# Antibody variants against an EthD domain-containing protein

The target is an EthD domain-containing protein: MIKVFGYLKRKPGLSAQEFADYYESNHVPLVLSKAFTPTVYKRNYLQRGDAFNVEGDEIGFDCMTELVFADRDELLAWLSSLGGDEIARDEENFIDRAATRAYVVDERTTAG

Starting antibody Fv, with heavy (HC) and light (LC) chains each numbered sequentially: VH: EVTLKESGPALVKPTQTLTLTCTFSGFPNLKSMRALGWIRQPPGKALEWLANIDYKDNKHYNPSLKNRLTISKDTSKNQVVLTMTNMDPVDTATYYCARVINNLITVWGQGTMVTVSS VL: DIQMTQSPSSLSASVGDRVTITCLASEDIDKKLAWYQQKPGKAPKLLIYAADILRSGVPSRFSGSGSGTDYTLTISSLQPEDFATYYCQQLYSPVITFGGGTKVEIK

Folding the sequences together gives this model.
């Protein structure tokens, strides 16, 4: 299993709602039209203003996209399917691409 | 880690049918692998794609060879089988099993050499 | 079918040389292109996908570039272990096609 977190910063000038609406209604369908569906494909939108959060201008993202693949080869194929200009152009409609980061993680779980 | 092992005859006579089996390991089933395919390479020549099959039984064939090729899966044995009819000496090649995901080839088997001669 | 025309078919170069291999697609493939390396007697290995992204573990002297129909593999400083045949492959169509290969020989 390979787990990836994408930390997406919304395009300057978009509201959080406009960003989420575009991602869910436009970008996700486009991605899935070009590539297979990962084992997990979740968008976790930051709930700004929640009392639990330590917030300020220091938070560099608006959505944490959670992806899981069976192995690195699935991740490679998924990325290859999304490597064209159409995906990149669509990202420019709602993402600040220069501020966006993605990381492979080593997940450790405590049994509940 | 994914491994792919080709098996089949090393020698086939002209007009006979070649049957090649690819056995995969490192995943429990073909769904986890997504798809498998076959590529061949005549000695000293370029790579030529033959066929793919995915876990949903979607199949694609090289159009120049499709009348001679049949690809199938045996999910109980973690195997994919390629059948090629009416073999000819020009079909002498190394045959590779491969993991293919959205047309990207990520893992290759070691290959098996098949010689077609009388 | 999408035809892939690869050039040159072979080349000889010295260690340390910059090597460039070209792959032309018969139609726009939108960067859906992979490069494979095959050493004698071995199966091919994936080097580059999406035209310009190196697979993990591939030395940084390898790079890919291109868009539309024109694609290039570059080895910035050829090493003895780079003696191999290189193939491009388009991923745009489910009818998979490869270039004819470029054999790289060390002088």
């Amino acid at each position: 299993m390979i787990k990836v977190f994408g930390y997406l910063k919304r395009k300057p000038g978009l509201s959080a709602q406009e960003f989420a609406d575009y991602y869910e209604s436009n970008h996700v369908p486009l991605v899935l039209s070009k590539a297979f569906t990962p084992t997990v494909y979740k968008r976790n939108y930051l709930q700004r203003g929640d009392a639990f959060n330590v917030e300020g201008d220091e938070i560099g993202f608006d959505c944490m996209t959670e992806l899981v693949f069976a192995d690195r080869d699935e991740l490679l194929a998924w990325l290859s399917s999304l490597g064209g200009d159409e995906i990149a152009r669509d990202e420019e409609n709602f993402i600040d691409r220069a501020a966006t980061r993605a990381y492979v993680v080593d997940e450790r779980t405590t049994a509940g | 880690e994914v491994t792919l092992k080709e098996s089949g005859p090393a020698l086939v006579k002209p007009t006979q049918t070649l049957t090649l089996t690819c056995t995969f390991s490192g995943f429990p089933n073909l769904k986890s692998m997504r798809a498998l395919g076959w590529i061949r390479q005549p000695p000293g020549k370029a790579l030529e794609w033959l066929a793919n099959i995915d876990y949903k039984d979607n199949k694609h064939y090289n159009p120049s060879l499709k009348n001679r090729l049949t690809i199938s899966k045996d999910t109980s044995k973690n195997q994919v089988v390629l059948t090629m009819t009416n073999m000819d000496p020009v079909d002498t090649a190394t045959y590779y099993c491969a993991r293919v995901i959205n047309n990207l080839i990520t893992v290759w088997g070691q290959g098996t050499m098949v010689t077609v001669s009388s | 079918d999408i035809q892939m025309t690869q050039s040159p078919s072979s080349l000889s170069a010295s260690v340390g040389d910059r090597v460039t291999i070209t792959c032309l697609a018969s139609e726009d493939i939108d960067k859906k292109l992979a490069w494979y390396q095959q050493k004698p007697g071995k199966a091919p290995k994936l080097l580059i996908y999406a035209a310009d992204i190196l697979r993990s573990g591939v030395p940084s002297r390898f790079s890919g570039s291109g868009s539309g129909t024109d694609y290039t593999l570059t080895i910035s400083s050829l090493q003895p272990e780079d003696f191999a045949t290189y193939y491009c492959q388009q991923l745009y169509s489910p009818v998979i096609t490869f270039g004819g290969g470029t054999k790289v020989e060390i002088k």

All structures and binding outcomes here are computer predictions, not measurements.

## 1. HC Asn102 and Thr106

What happens with threonine in place of HC Asn102 and asparagine in place of HC Thr106? Asn102 hydrogen-bonds to target Ser81 and the target's Lys34 backbone, while Thr106 touches and hydrogen-bonds to target Asp73.

Predicted binding is essentially unchanged, so the starting design remains the baseline. Asn106 keeps the Asp73 contacts, but Thr102 only grazes target Phe36. The antibody shifts, and HC Arg99 trades target Asp73 for Glu74, so the changes may offset one another.

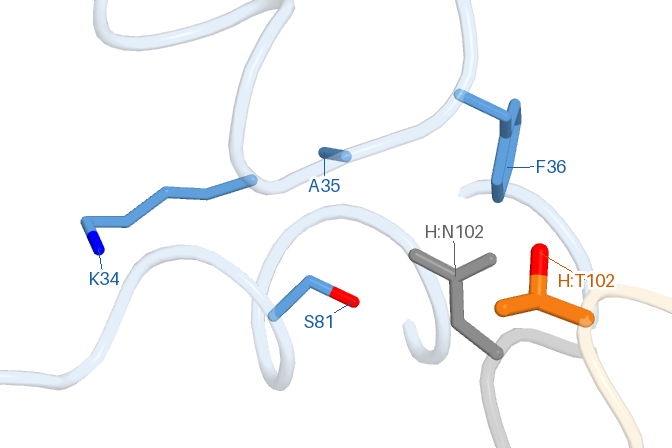
Threonine (orange) in place of HC Asn102 (gray), with target Lys34, Phe36 and Ser81 (blue). The close-ups each come from a single predicted structure, whose polar contacts are dashed; some don't hold up in repeat predictions, and the text doesn't count them.

## 2. HC Arg34 and Arg99

What does lysine do in place of both HC Arg34 and HC Arg99? Arg34 rests against target Phe36, pairs with Glu74 and hydrogen-bonds to the Thr37 backbone. Arg99 forms salt bridges with target Asp71 and Asp73.

The pair is computed to be unfavorable, and no reliable binding geometry emerges. Lysine keeps the positive charge, so arginine's reach or hydrogen bonding may matter at one or both sites.

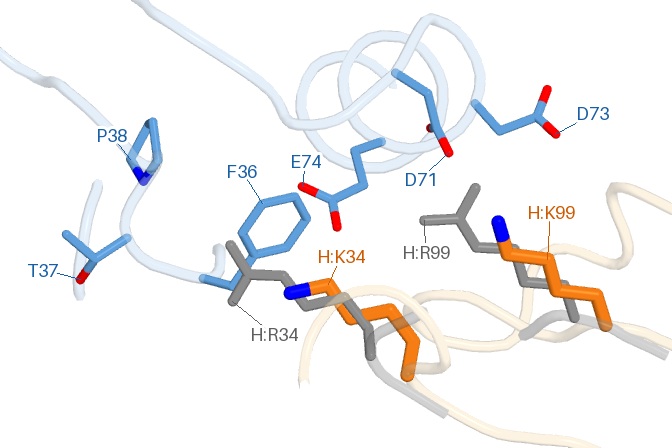
Lysines in place of HC Arg34 and Arg99, with target Phe36, Asp71, Asp73 and Glu74.

## 3. HC Arg99 and LC Asp30

How does lysine in place of HC Arg99 fare with threonine in place of LC Asp30? Arg99 bridges target Asp71 and Asp73. Asp30 touches target Gly84 and hydrogen-bonds to the Asp85 backbone, despite their like charges.

This candidate is expected to be a weaker binder, and its placement is uncertain. Any relief from repulsion may be outweighed by disturbing the arginine's salt bridges.

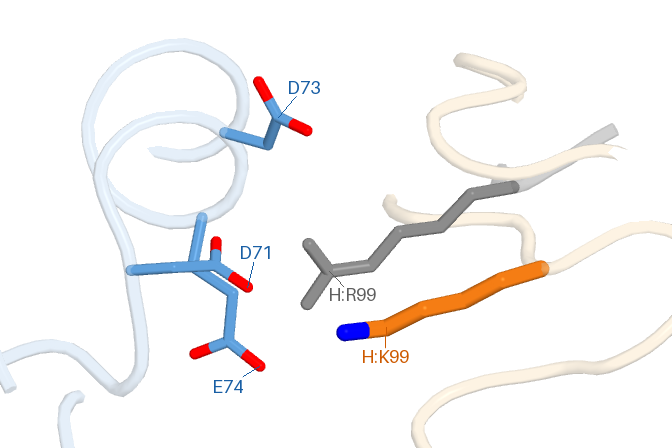
Lysine in place of HC Arg99, with target Asp71, Asp73 and Glu74.

## 4. HC Arg34 and Leu104

What follows from serine in place of HC Arg34 and tyrosine in place of HC Leu104? Arg34 contacts target Phe36, Thr37 and Glu74, while Leu104 lies against Leu76 and Ala77 on a target helix.

The result is a predicted loss, with no dependable model of the complex. Serine may be too short to reach, or tyrosine too bulky for the helix surface.

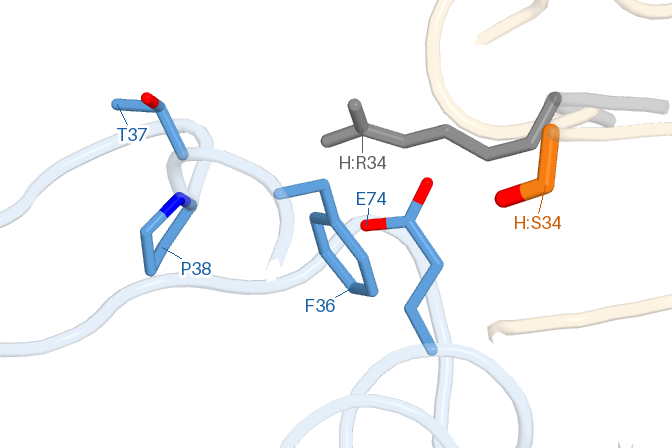
Serine in place of HC Arg34, overlaid on the baseline pose, with target Phe36, Thr37 and Glu74.

## 5. HC Arg34 and LC Asp30

What about alanine in place of HC Arg34 and leucine in place of LC Asp30? The original residues hydrogen-bond to the target backbone at Thr37 and Asp85, respectively.

A weaker binder is expected, and its contacts are unresolved. Neither new side chain can form hydrogen bonds, which may explain the loss.

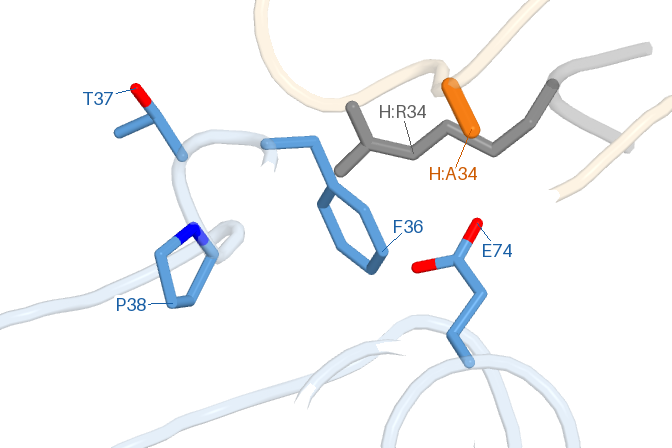
Alanine in place of HC Arg34, with target Phe36, Thr37 and Glu74.

## 6. LC Ala50 and Leu91

What comes of serine in place of LC Ala50 and asparagine in place of LC Leu91? Both original residues brush target Ser80, and Ala50 also grazes Gly83.

The mutations are computed to be unfavorable, leaving the binding mode unclear. Such faint contacts explain little, though added polarity might disturb the antibody's own loop packing.

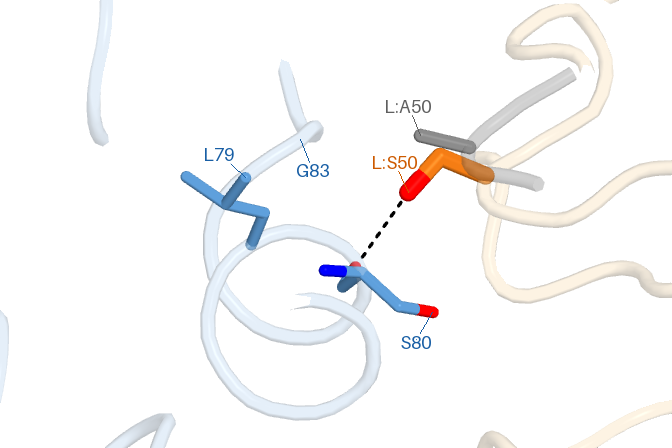
Serine in place of LC Ala50, with target Leu79, Ser80 and Gly83.

## 7. HC Arg34 and LC Tyr92

How does histidine in place of HC Arg34 fare with glutamate in place of LC Tyr92? Arg34, in CDR-H1, contacts target Phe36, Thr37 and Glu74. Tyr92, in CDR-L3, has no lasting target contact.

This is a predicted gain, and both mutations enter the baseline. His34 lies against Phe36 and Glu74 and hydrogen-bonds to the latter. LC Leu46 now meets target Leu76, HC Phe27 leaves target Asp71, and LC Lys32 sits near target Lys34. A compact polar ring may suit its aromatic and acidic neighbors, but either mutation could be responsible.

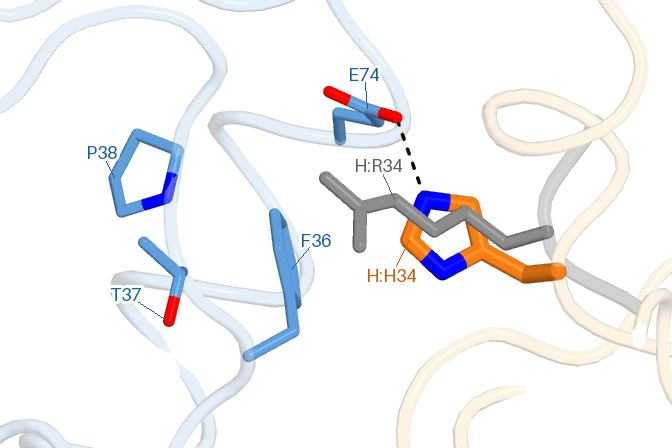
Histidine in place of HC Arg34, with target Phe36, Thr37 and Glu74.

## 8. HC His34 and LC Glu92

What happens with arginine in place of HC His34 and leucine in place of LC Glu92? His34 touches target Phe36 and Glu74, while Glu92 has no regular target partner.

The candidate is expected to be a weaker binder. Arginine recovers its Glu74 salt bridge and its bond to target Thr37, while LC Leu46 loses target Leu76. A salt bridge evidently does not guarantee a predicted gain, though removing Glu92 could also be the cause.

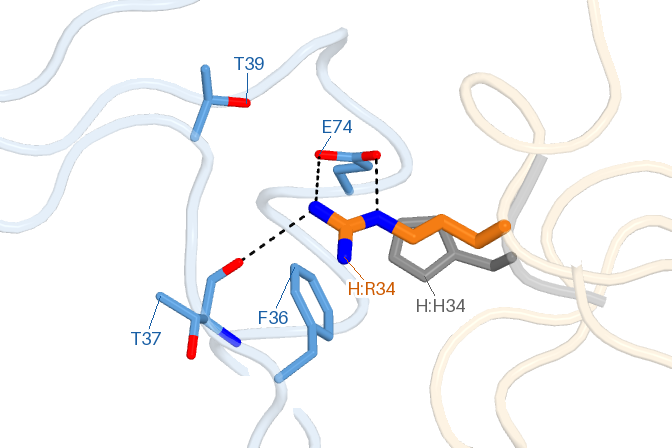
Arginine in place of HC His34, with target Phe36, Thr37 and Glu74.

## 9. HC Arg99 and Ile101

What do asparagine in place of HC Arg99 and arginine in place of HC Ile101 do? Within CDR-H3, Arg99 pairs with target Asp71 and Asp73, and Ile101 nestles among target Phe36, Asp73, Glu74 and Ala77.

The predicted loss is large, and the antibody cannot be placed reliably. Asparagine cannot form salt bridges, and arginine probably fits poorly in isoleucine's partly nonpolar niche.

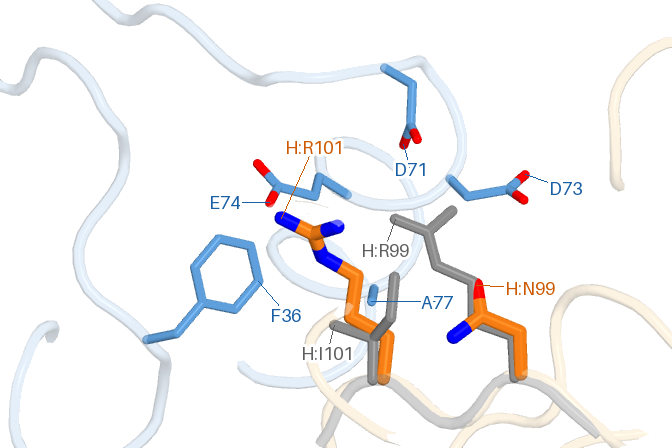
Arginine in place of HC Ile101 and asparagine in place of HC Arg99, overlaid on the baseline pose, with target Phe36, Asp71 and Asp73.

## 10. HC Ile101 and LC Arg55

What about tyrosine in place of HC Ile101 and lysine in place of LC Arg55? Ile101 sits between target Phe36 and the helix bearing Ala77. Arg55 forms a salt bridge with target Asp73 and touches Leu76.

This combination is computed to be strongly unfavorable, with no trustworthy bound structure. Tyrosine may crowd the niche, and lysine may reach Asp73 less well.

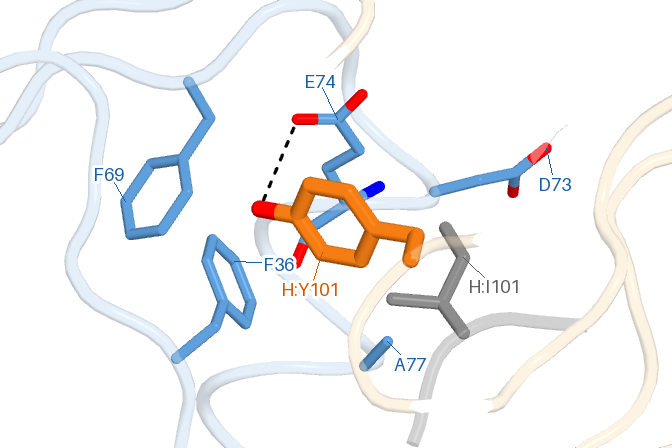
Tyrosine in place of HC Ile101, with target Phe36, Asp73, Glu74 and Ala77.

## 11. HC Arg99 and LC Ala50

What follows from tyrosine in place of HC Arg99 and threonine in place of LC Ala50? Arg99 bridges target Asp71 and Asp73, while Ala50 skims target Ser80 and Gly83.

A much weaker binder is expected, in an uncertain orientation. Losing the positive charge beside the aspartates is a plausible cause, although threonine's extra bulk may contribute.

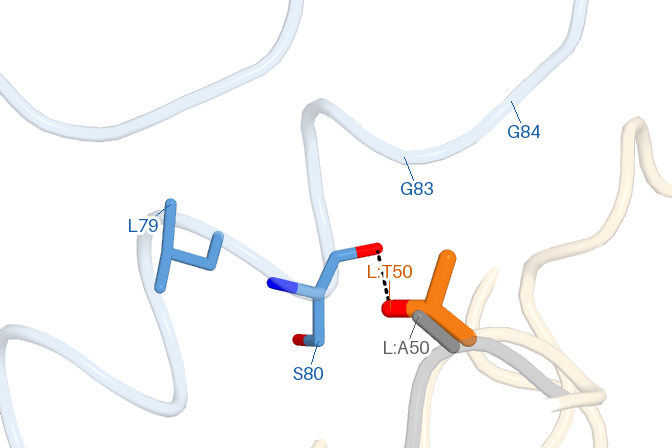
Threonine in place of LC Ala50, with target Leu79, Ser80 and Gly83.

## 12. HC Asn102 and LC Lys32

What comes of glycine in place of HC Asn102 and tyrosine in place of LC Lys32? Asn102 hydrogen-bonds to target Ser81 and the Lys34 backbone, and Lys32 lies near that same positive lysine.

The pair is computed to be favorable and joins the baseline. Tyr32 covers target Ser81 and Gly84 and hydrogen-bonds to the Ser81 backbone, while Gly102 scarcely reaches Ser81. LC Ala50 settles against target Gly83, and HC Thr106 loses its hydrogen bond to target Asp73. Tyrosine plausibly replaces repulsion with packing and glycine may make room, but their effects are not separated.

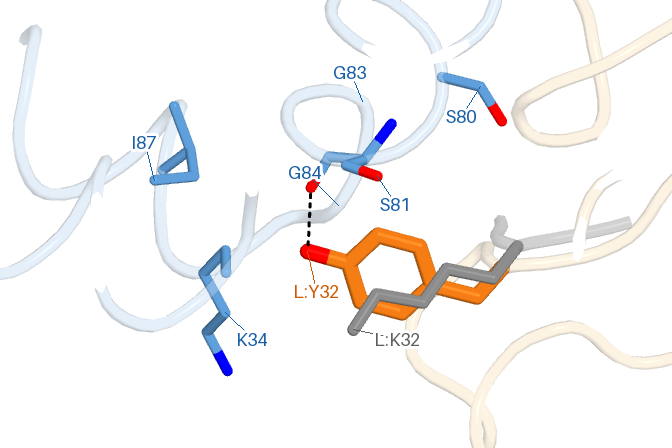
Tyrosine in place of LC Lys32, with target Lys34, Ser81 and Gly84.

## 13. HC Leu30 and LC Asp52

How does aspartate in place of HC Leu30 fare with serine in place of LC Asp52? These residues, in CDR-H1 and CDR-L2, make no persistent contact with the target.

This candidate is expected to be a stronger binder and becomes the baseline. Neither new residue engages the target consistently, so the contacts do not explain the gain.

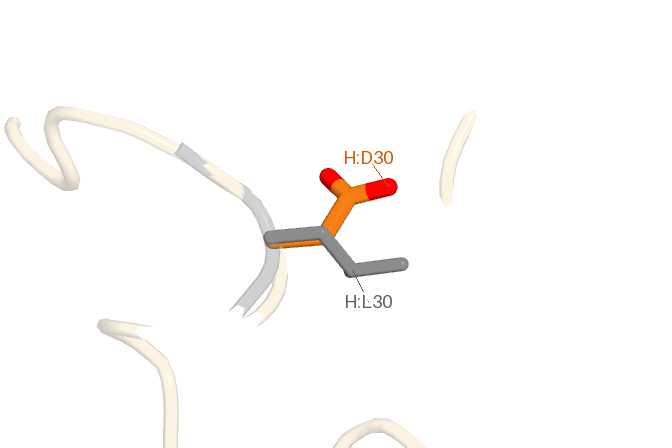
Aspartate in place of HC Leu30, with no target residue near enough to show.

## 14. HC Leu104 and LC Tyr32

What happens with lysine in place of HC Leu104 and phenylalanine in place of LC Tyr32? Leu104 rests on target Leu76 and Ala77. Tyr32 touches target Gly84 and hydrogen-bonds to the Ser81 backbone.

A large loss is predicted, and the new contacts cannot be assigned. Lysine brings charge to a nonpolar patch and phenylalanine lacks tyrosine's hydroxyl, either of which could be costly.

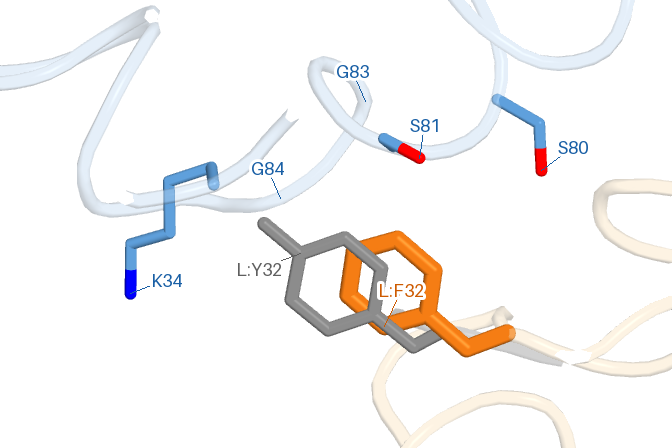
Phenylalanine in place of LC Tyr32, with target Lys34, Ser81 and Gly84.

## 15. HC Arg99 and LC Ala50

What do asparagine in place of HC Arg99 and serine in place of LC Ala50 do? Arg99 pairs with target Asp71 and Asp73, and Ala50 lies against target Gly83.

They are computed to be unfavorable. Ser50 hydrogen-bonds to the target's Ser80 backbone, but Asn99 only brushes Asp73. HC Met33 now meets target Phe36 and Glu74, while HC His34 loses its Phe36 contact and Glu74 hydrogen bond. The new contacts probably cannot repay the lost salt bridges.

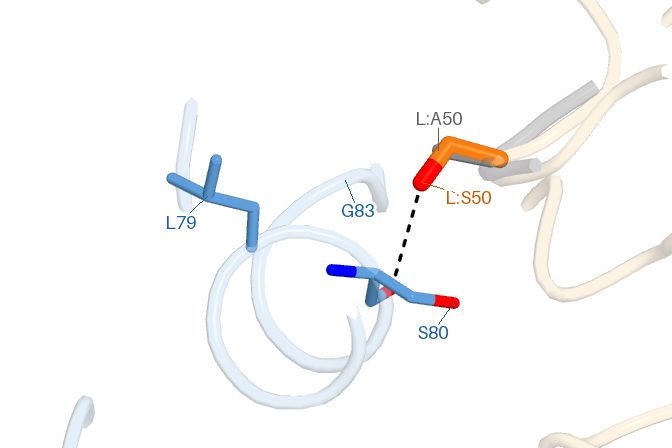
Serine in place of LC Ala50, with target Leu79, Ser80 and Gly83.

## What the predictions favor

Candidate 13 ranks best and is expected to be a much stronger binder than the start, with moderate confidence in its modelled interface. It carries HC Asp30, His34 and Gly102 with LC Tyr32, Ser52 and Glu92.

Its sequence is: VH: EVTLKESGPALVKPTQTLTLTCTFSGFPNDKSMHALGWIRQPPGKALEWLANIDYKDNKHYNPSLKNRLTISKDTSKNQVVLTMTNMDPVDTATYYCARVIGNLITVWGQGTMVTVSS VL: DIQMTQSPSSLSASVGDRVTITCLASEDIDKYLAWYQQKPGKAPKLLIYAASILRSGVPSRFSGSGSGTDYTLTISSLQPEDFATYYCQQLESPVITFGGGTKVEIK

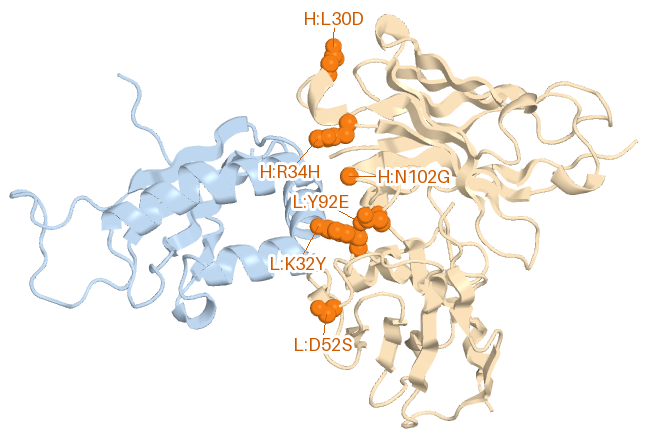
The final complex, with the target pale blue, the antibody pale orange and side chains that differ from the start as orange spheres.

The predictions favor positive charges facing the target's acids: HC Arg99 at Asp71 and Asp73, LC Arg55 at Asp73, and LC Lys31 at Asp85. Aliphatic HC Ile101 and Leu104, with aromatic LC Tyr49, cover the target surface around Phe36, Leu76 and Ala77. Rings that also form hydrogen bonds appear to suit HC position 34, beside target Phe36 and Glu74, and LC position 32, beside target Ser81.

Because the mutations come in pairs, these individual preferences are inferences. The predictions argue for keeping LC Ala50 small and nonpolar, and against replacing HC Arg99, even with lysine, or putting aromatic or charged side chains at HC positions 101 and 104.